# Side-chain swaps in a minibinder against an HPt domain-containing protein

The target is an HPt domain-containing protein from Capillimicrobium parvum.

Target sequence: MEHVSDDVPADVRDVLRRVWESRRDNVLARVDVIDATIAAARVGALDDEQRAAGVREAHMLSGSAGTFGFGAATAMARELEHAFDVPGGPPSAALDHLGDVAGALRRELEGEPAGGAEGWG

Starting binder sequence: SLKERLKAPAREILKIARKFFELHAEMGDFGILVDAFSVALEDLKKIARKSGAEEEVKELLEELKELIKKLKSEEDARKGVEVIEKIVEKLLAQ

Co-folded model of the target and the binder:
């Protein structure tokens, strides 16, 4: 066993880090759904069921990112949620931007969570 | 005393478990609870051992361990929080 924290069990930050390490791939898989939603929209194949799934996944991703202290990712996921949550989905003119947002979102989530413990007090 | 110093970590573990319970319900994600409850179990075992309460909470720790393996429903999730609450109550009563 690691000698770190032998005397005093984990604080909030350590618990959050350990849960994030276990959940990271599942959280990143939600970005895959967002990418698929954008891709379907690019080819005019985004139906209402897939659009609604994109809304739900972006909403859940915003909650996860916020929980683990990814502030920029929280905002990006919220932007994607709102963009998907319109009849017919996002307009063609927005899709390049939304693709950039999804890429930036993924890049942040592939890094270390910042400040996660501060928000749980 | 060590027993007293360990009470704050025990309270934090319960607070964290409750927060992840709320999050899983919003997200529809039992996986986050499996992970959070597993971390809670590991830390509560350490606290119980260091505070000399291991025997007092032994059955509850085993109950939590078995519940984590079978966690599939909202009822399982609520029961998990309740078991953690009972463990922490006993640790705080030390």
């Amino acid at each position: 066993m690691e000698h770190v924290s032998d005397d005093v069990p984990a604080d909030v930050r350590d618990v959050l880090r350990r849960v994030w390490e276990s959940r990271r791939d599942n959280v990143l898989a939600r970005v895959d759904v967002i990418d698929a939603t954008i891709a379907a929209a690019r080819v005019g194949a985004l139906d209402d069921e897939q659009r609604a799934a994109g809304v739900r996944e972006a909403h859940m991703l915003s909650g996860s990112a916020g929980t683990f202290g990814f502030g920029a990712a929280t905002a990006m996921a919220r932007e994607l949620e709102h963009a998907f949550d319109v009849p017919g989905g996002p307009p063609s003119a927005a899709l390049d931007h939304l693709g950039d947002v999804a890429g930036a979102l993924r890049r942040e989530l592939e890094g270390e969570p910042a400040g996660g413990a501060e928000g749980w007090g | 005393s060590l027993k007293e110093r360990l009470k704050a970590p025990a309270r934090e573990i319960l607070k964290i478990a409750r927060k992840f319970f709320e999050l899983h319900a919003e997200m529809g994600d039992f996986g986050i609870l499996v992970d959070a409850f597993s971390v809670a179990l590991e830390d509560l075992k350490k606290i119980a051992r260091k505070s000399g309460a291991e025997e007092e909470v032994k059955e509850l720790l085993e109950e939590l361990k078995e519940l984590i393996k079978k966690l599939k429903s909202e009822e399982d999730a609520r029961k998990g929080v309740e078991v953690i609450e009972k463990i922490v109550e006993k640790l705080l009563a030390q």

All structures and changes in binding described here are computed predictions, unconfirmed by measurement.

## Round 1

Consider the binder swaps E26->D, A36->R and E42->V, which together are predicted to worsen binding. The variant has no reliable pose. In the starting design, loop residue E26 grazes target M60, while on helix 2, A36 grazes target V19 and E42 forms a salt bridge with target R18. Valine cannot keep that bridge, and a long, charged arginine may fit poorly beside V19. The starting design remains the incumbent.

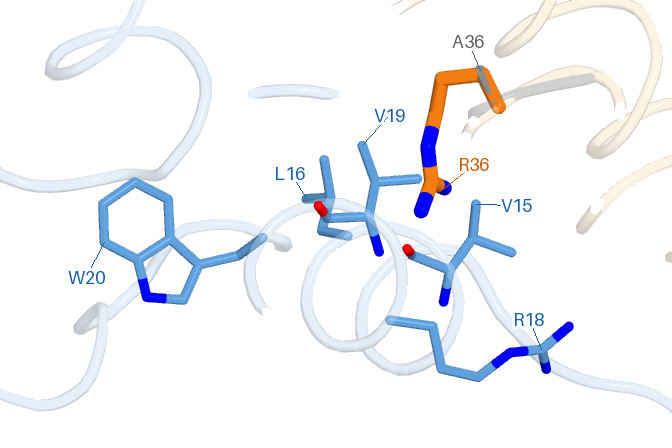
A36->R laid onto the earlier pose near target V15, R18 and V19, with the old side chain gray, the new one orange and target residues blue. Here and below, any dashes link polar atoms that lie close in one sampled model; the text goes by what most predictions agree on, which may be fewer bonds.

## Round 2

Following P9->N, E12->Q and G80->A, the complex shows greatly improved predicted binding. On helix 1, Q12 packs against target V12, which glutamate only brushed, perhaps because a neutral amide is easier to settle on a hydrophobic surface. Binder N9 lightly touches target V8 and P9, and A80, on helix 4, makes no lasting contact. Replacing proline and glycine may also steady the helices. All three swaps enter the new incumbent, with none individually credited.

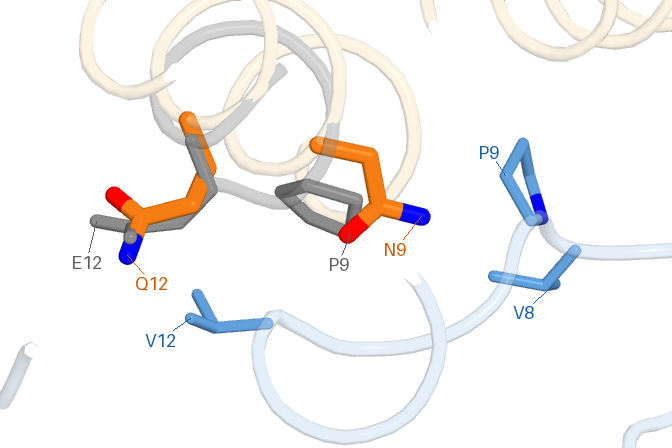
E12->Q and P9->N beside target V8, P9 and V12.

## Round 3

Checked by computation, L6->K with V39->Y looks like a major downgrade, and no dependable pose emerges. The incumbent's L6, on helix 1, has no steady contact to lose, but its V39, on helix 2, nestles against target V15, R18 and V19. A tyrosine ring is probably too large for that space.

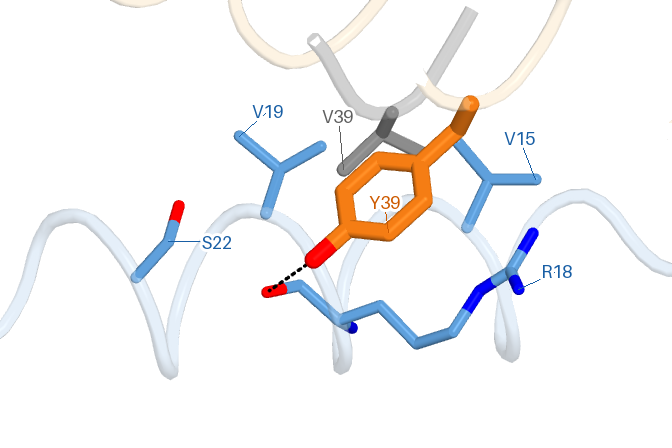
V39->Y among target V15, R18, V19 and S22.

## Round 4

Once H24->Y, D29->H and I47->L are introduced, the design is predicted to become a much weaker binder. On helix 1, Y24 keeps histidine's hydrogen bond to target T67 and adds one to the backbone of target G63. On helix 2, L47 reaches target V8. However, binder H29 merely rests on target M60, whereas aspartate made a salt bridge with target R30 and a hydrogen bond to target S64. That loss may outweigh the gains, and binder Q12 also leaves target V12.

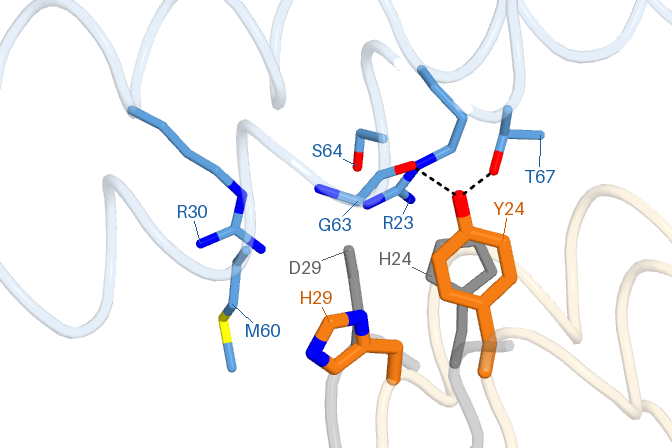
H24->Y and D29->H near target R30, M60, G63, S64 and T67.

## Round 5

The set H24->N, D29->R and K50->Y underperforms the incumbent in predicted binding. Binder N24 preserves the hydrogen bond to target T67, and Y50, on helix 2, packs against target V4, D7 and V8. Binder R29 lies on target M60 and G63, without the links to R30 and S64. Reversing the charge near a target arginine is a plausible liability.

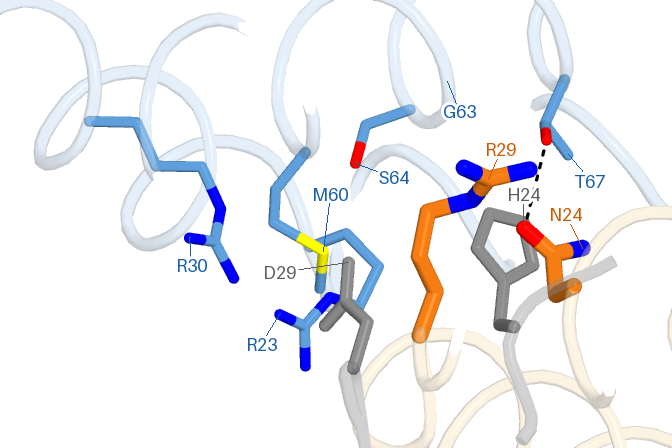
D29->R and H24->N near target R30, M60, G63, S64 and T67.

## Round 6

Consider Q12->N, H24->E and D43->A, which are expected to worsen binding sharply. Binder E24 still hydrogen-bonds to target T67, but the shorter N12 no longer packs on target V12. On helix 2, alanine gives up D43's packing on target P9 and its salt bridge with target R18. Binder E42 loses its bridge too, so a missing acidic partner for R18 may explain much of the decline.

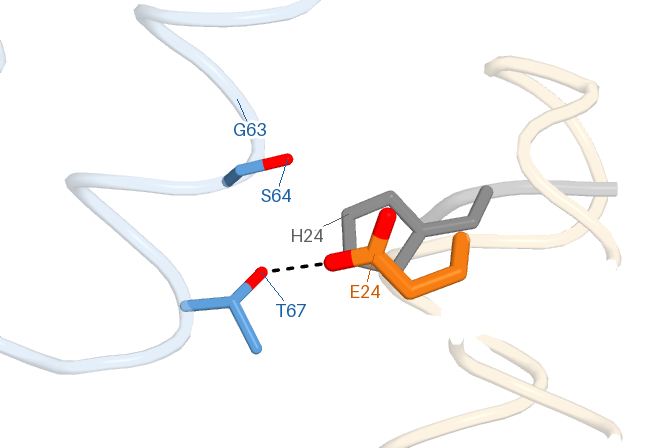
H24->E beside target G63, S64 and T67.

## Round 7

Following K15->E and D43->L, the modelled complex shows severely impaired binding. The pose shifts. On helix 1, E15 only skims target W120, where lysine had no steady contact. Binder L43 packs on target D11 and V15 but cannot pair with R18, while binder D35 and V39 lose packing on target S22 and V19, respectively. Hydrophobic contact seems a poor replacement for the aspartate's charge.

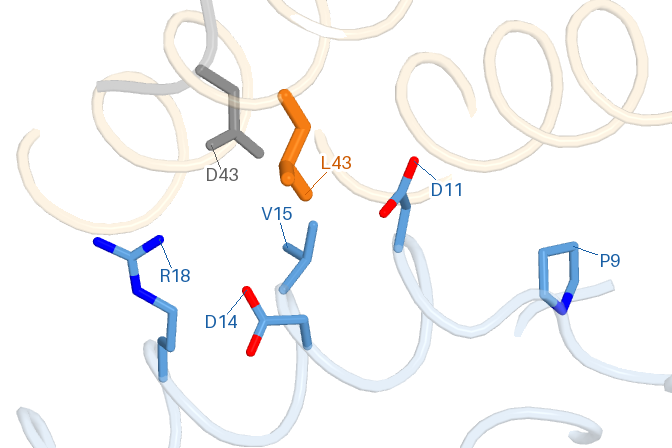
D43->L among target P9, D11, V15 and R18.

## Round 8

Checked by computation, F20->M with G31->P looks like a downgrade. Binder F20, on helix 1, fills a largely hydrophobic patch formed by target L16, V19, T67, F68 and W120. The slimmer methionine retains only T67 and W120. On helix 2, proline loses G31's backbone hydrogen bond to target R23. Either loss could account for the result.

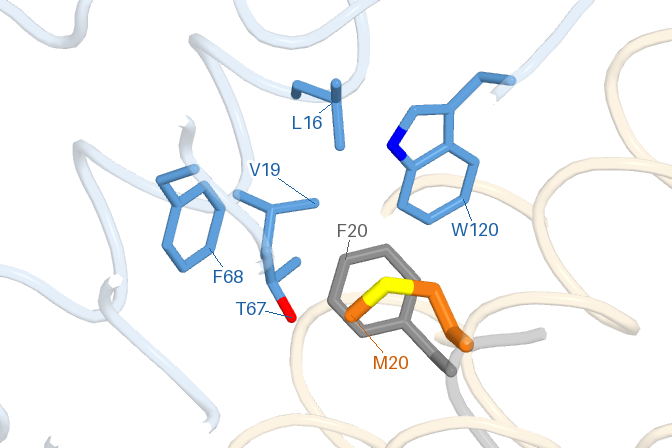
F20->M among target L16, V19, T67, F68 and W120.

## Round 9

Once D29->F, I32->L and V39->E are introduced, the design is expected to bind far more weakly. It has no trustworthy pose, so only the incumbent's contacts offer clues. Phenylalanine cannot reproduce binder D29's polar links, and glutamate at 39 would bring charge against target V15 and V19. Leucine is the mildest change, preserving the hydrophobic character with which I32, on helix 2, meets target R23 and F68.

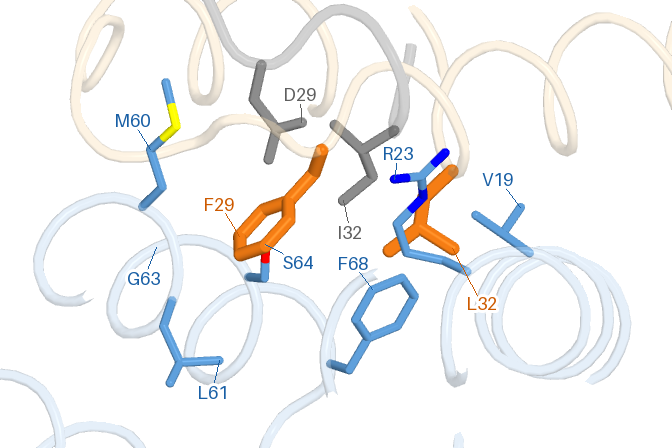
I32->L and D29->F laid onto the earlier pose near target R23, M60, S64 and F68.

## Round 10

The set N9->Q, F20->K and D29->E falls far behind the incumbent in predicted binding. No convincing pose is found. Binder N9 had only slight contacts, and glutamate at 29 keeps the charge while lengthening the reach. The likeliest cause is lysine at 20, which would bury a charge where phenylalanine meets target L16, V19 and F68.

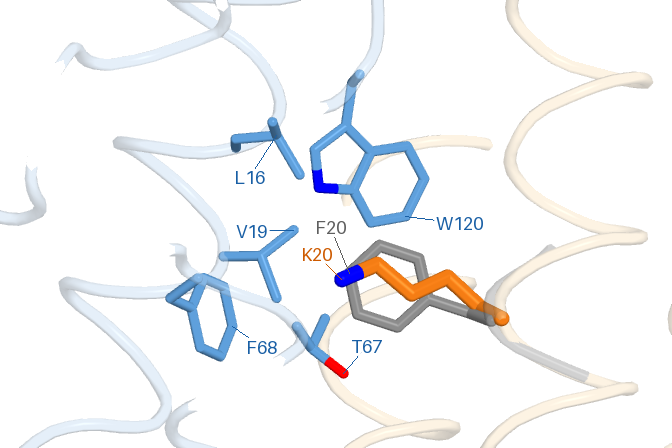
F20->K laid onto the earlier pose among target L16, V19, T67, F68 and W120.

## Round 11

Consider D29->S, I32->E and A36->V, which are predicted to worsen binding greatly. Binder V36 packs on target V19, as alanine did. Binder E32 gains a salt bridge with target R23 and a hydrogen bond to S64, but abandons target F68. Binder S29 loses aspartate's links to target R30 and S64. The new polar contacts apparently cannot repay these losses.

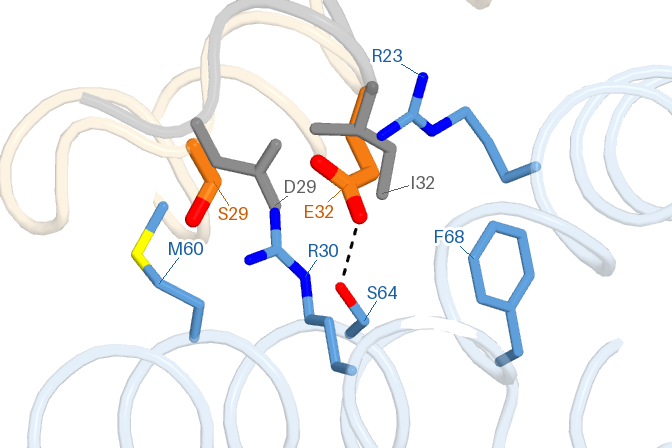
I32->E and D29->S near target R23, R30, S64 and F68.

## Round 12

Following H24->L and D29->Q, predicted binding is heavily impaired, with no credible pose. Leucine cannot make binder H24's hydrogen bond to target T67, and glutamine lacks the charge that pairs binder D29 with target R30. Removing both polar anchors may leave this end of the interface unsecured.

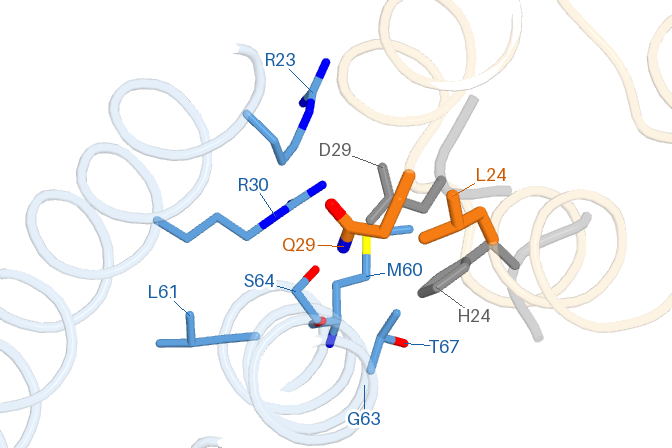
D29->Q and H24->L laid onto the earlier pose near target R30, S64 and T67.

## Round 13

Checked by computation, M27->Q with V39->A looks like a step down. In the binder's loop, Q27 brushes target H59 and M60 much as methionine did. Binder A39 loses target V15 and only grazes R18 and V19, suggesting that it underfills valine's space. Elsewhere, binder I16 comes off target W120, and binder F20 off target F68.

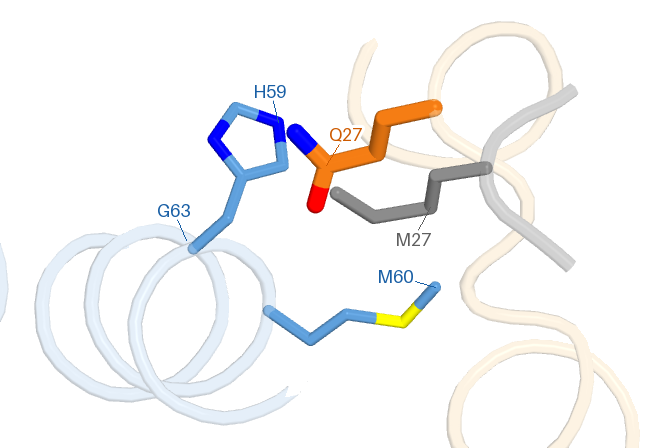
M27->Q beside target H59, M60 and G63.

## Round 14

Once I32->L and K46->R are introduced, the design is predicted to become a tighter binder. Binder L32 keeps isoleucine's packing on target R23 and F68. On helix 2, R46 lies against target D7 and P9, where lysine had no lasting contact, and its broad, positive tip plausibly suits this acidic loop. Binder K15 also gains a hydrogen bond to the backbone of target G121.

Both swaps pass into the new incumbent, though their contributions cannot be separated. Leucine's presence here suggests that it was not the main problem in round 9.

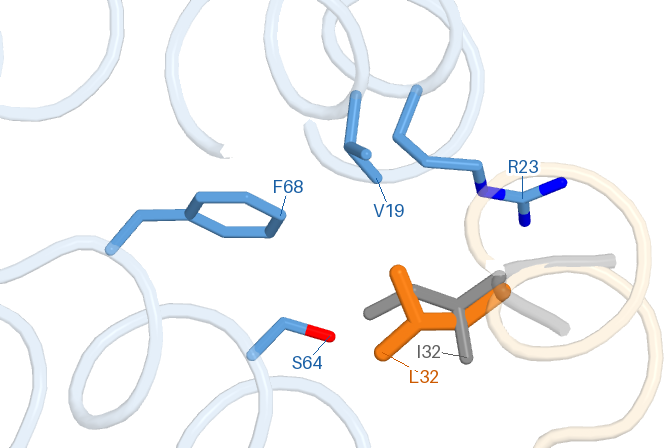
I32->L among target V19, R23, S64 and F68.

## Round 15

The set L2->R, M27->P and E42->V roughly matches the incumbent in predicted binding and is not adopted. Position 2, on helix 1, makes no steady contact either way. Proline loosens the hold of binder position 27 on target H59 and M60, but the loop gains a backbone hydrogen bond from binder G28 to target R30, which may compensate. Binder E42 only grazes target R18 in this incumbent, so valine has little to forfeit.

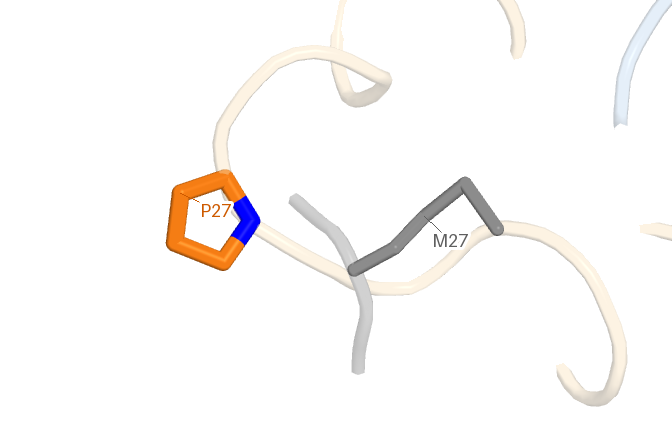
M27->P, with the old binder laid onto the new pose and no target residue close enough to draw.

## Round 16

Consider L2->R, I47->V and K65->E, which are expected to leave binding about the same. These positions, on helices 1, 2 and 3 respectively, have no steady target contact before or after, which probably explains the tolerance despite small packing shifts elsewhere. The incumbent stays.

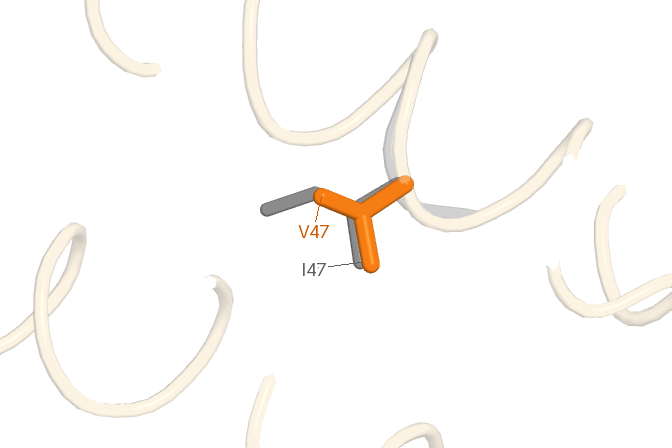
I47->V, with no target residue close enough to draw.

## What the target wants

The best design comes from round 14 and carries P9->N, E12->Q, I32->L, K46->R and G80->A. Its interface is modelled with confidence, and its predicted binding is far better than the starting design's.

Final binder sequence: SLKERLKANARQILKIARKFFELHAEMGDFGLLVDAFSVALEDLKRIARKSGAEEEVKELLEELKELIKKLKSEEDARKAVEVIEKIVEKLLAQ

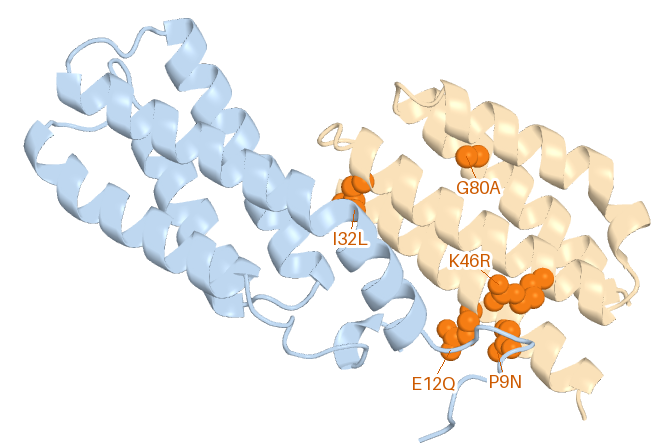
The final complex, with the target pale blue, the binder pale orange and side chains that differ from the start as orange spheres.

Every round changes several residues, so preferences at single positions are inferences. The predictions favor a well-fitted hydrophobic centre: binder F20 against target L16, V19, F68 and W120, leucine or isoleucine at 32 against target F68, and valine at 39 against target V19. Binder I16 and A36, both retained from the start, add to this packing.

Around that centre, they favor acids facing the target's arginines, with binder D29 at R30, D35 at R23 and D43 at R18. Binder H24 supplies a hydrogen bond to target T67, neutral Q12 covers target V12, and R46 and K50 meet target D7.

They disfavor charge at binder positions 20, 32 and 39, a much larger or smaller side chain at 39, and replacement of either D29 or D43. Extra contacts elsewhere do not rescue the variants that give up those aspartates.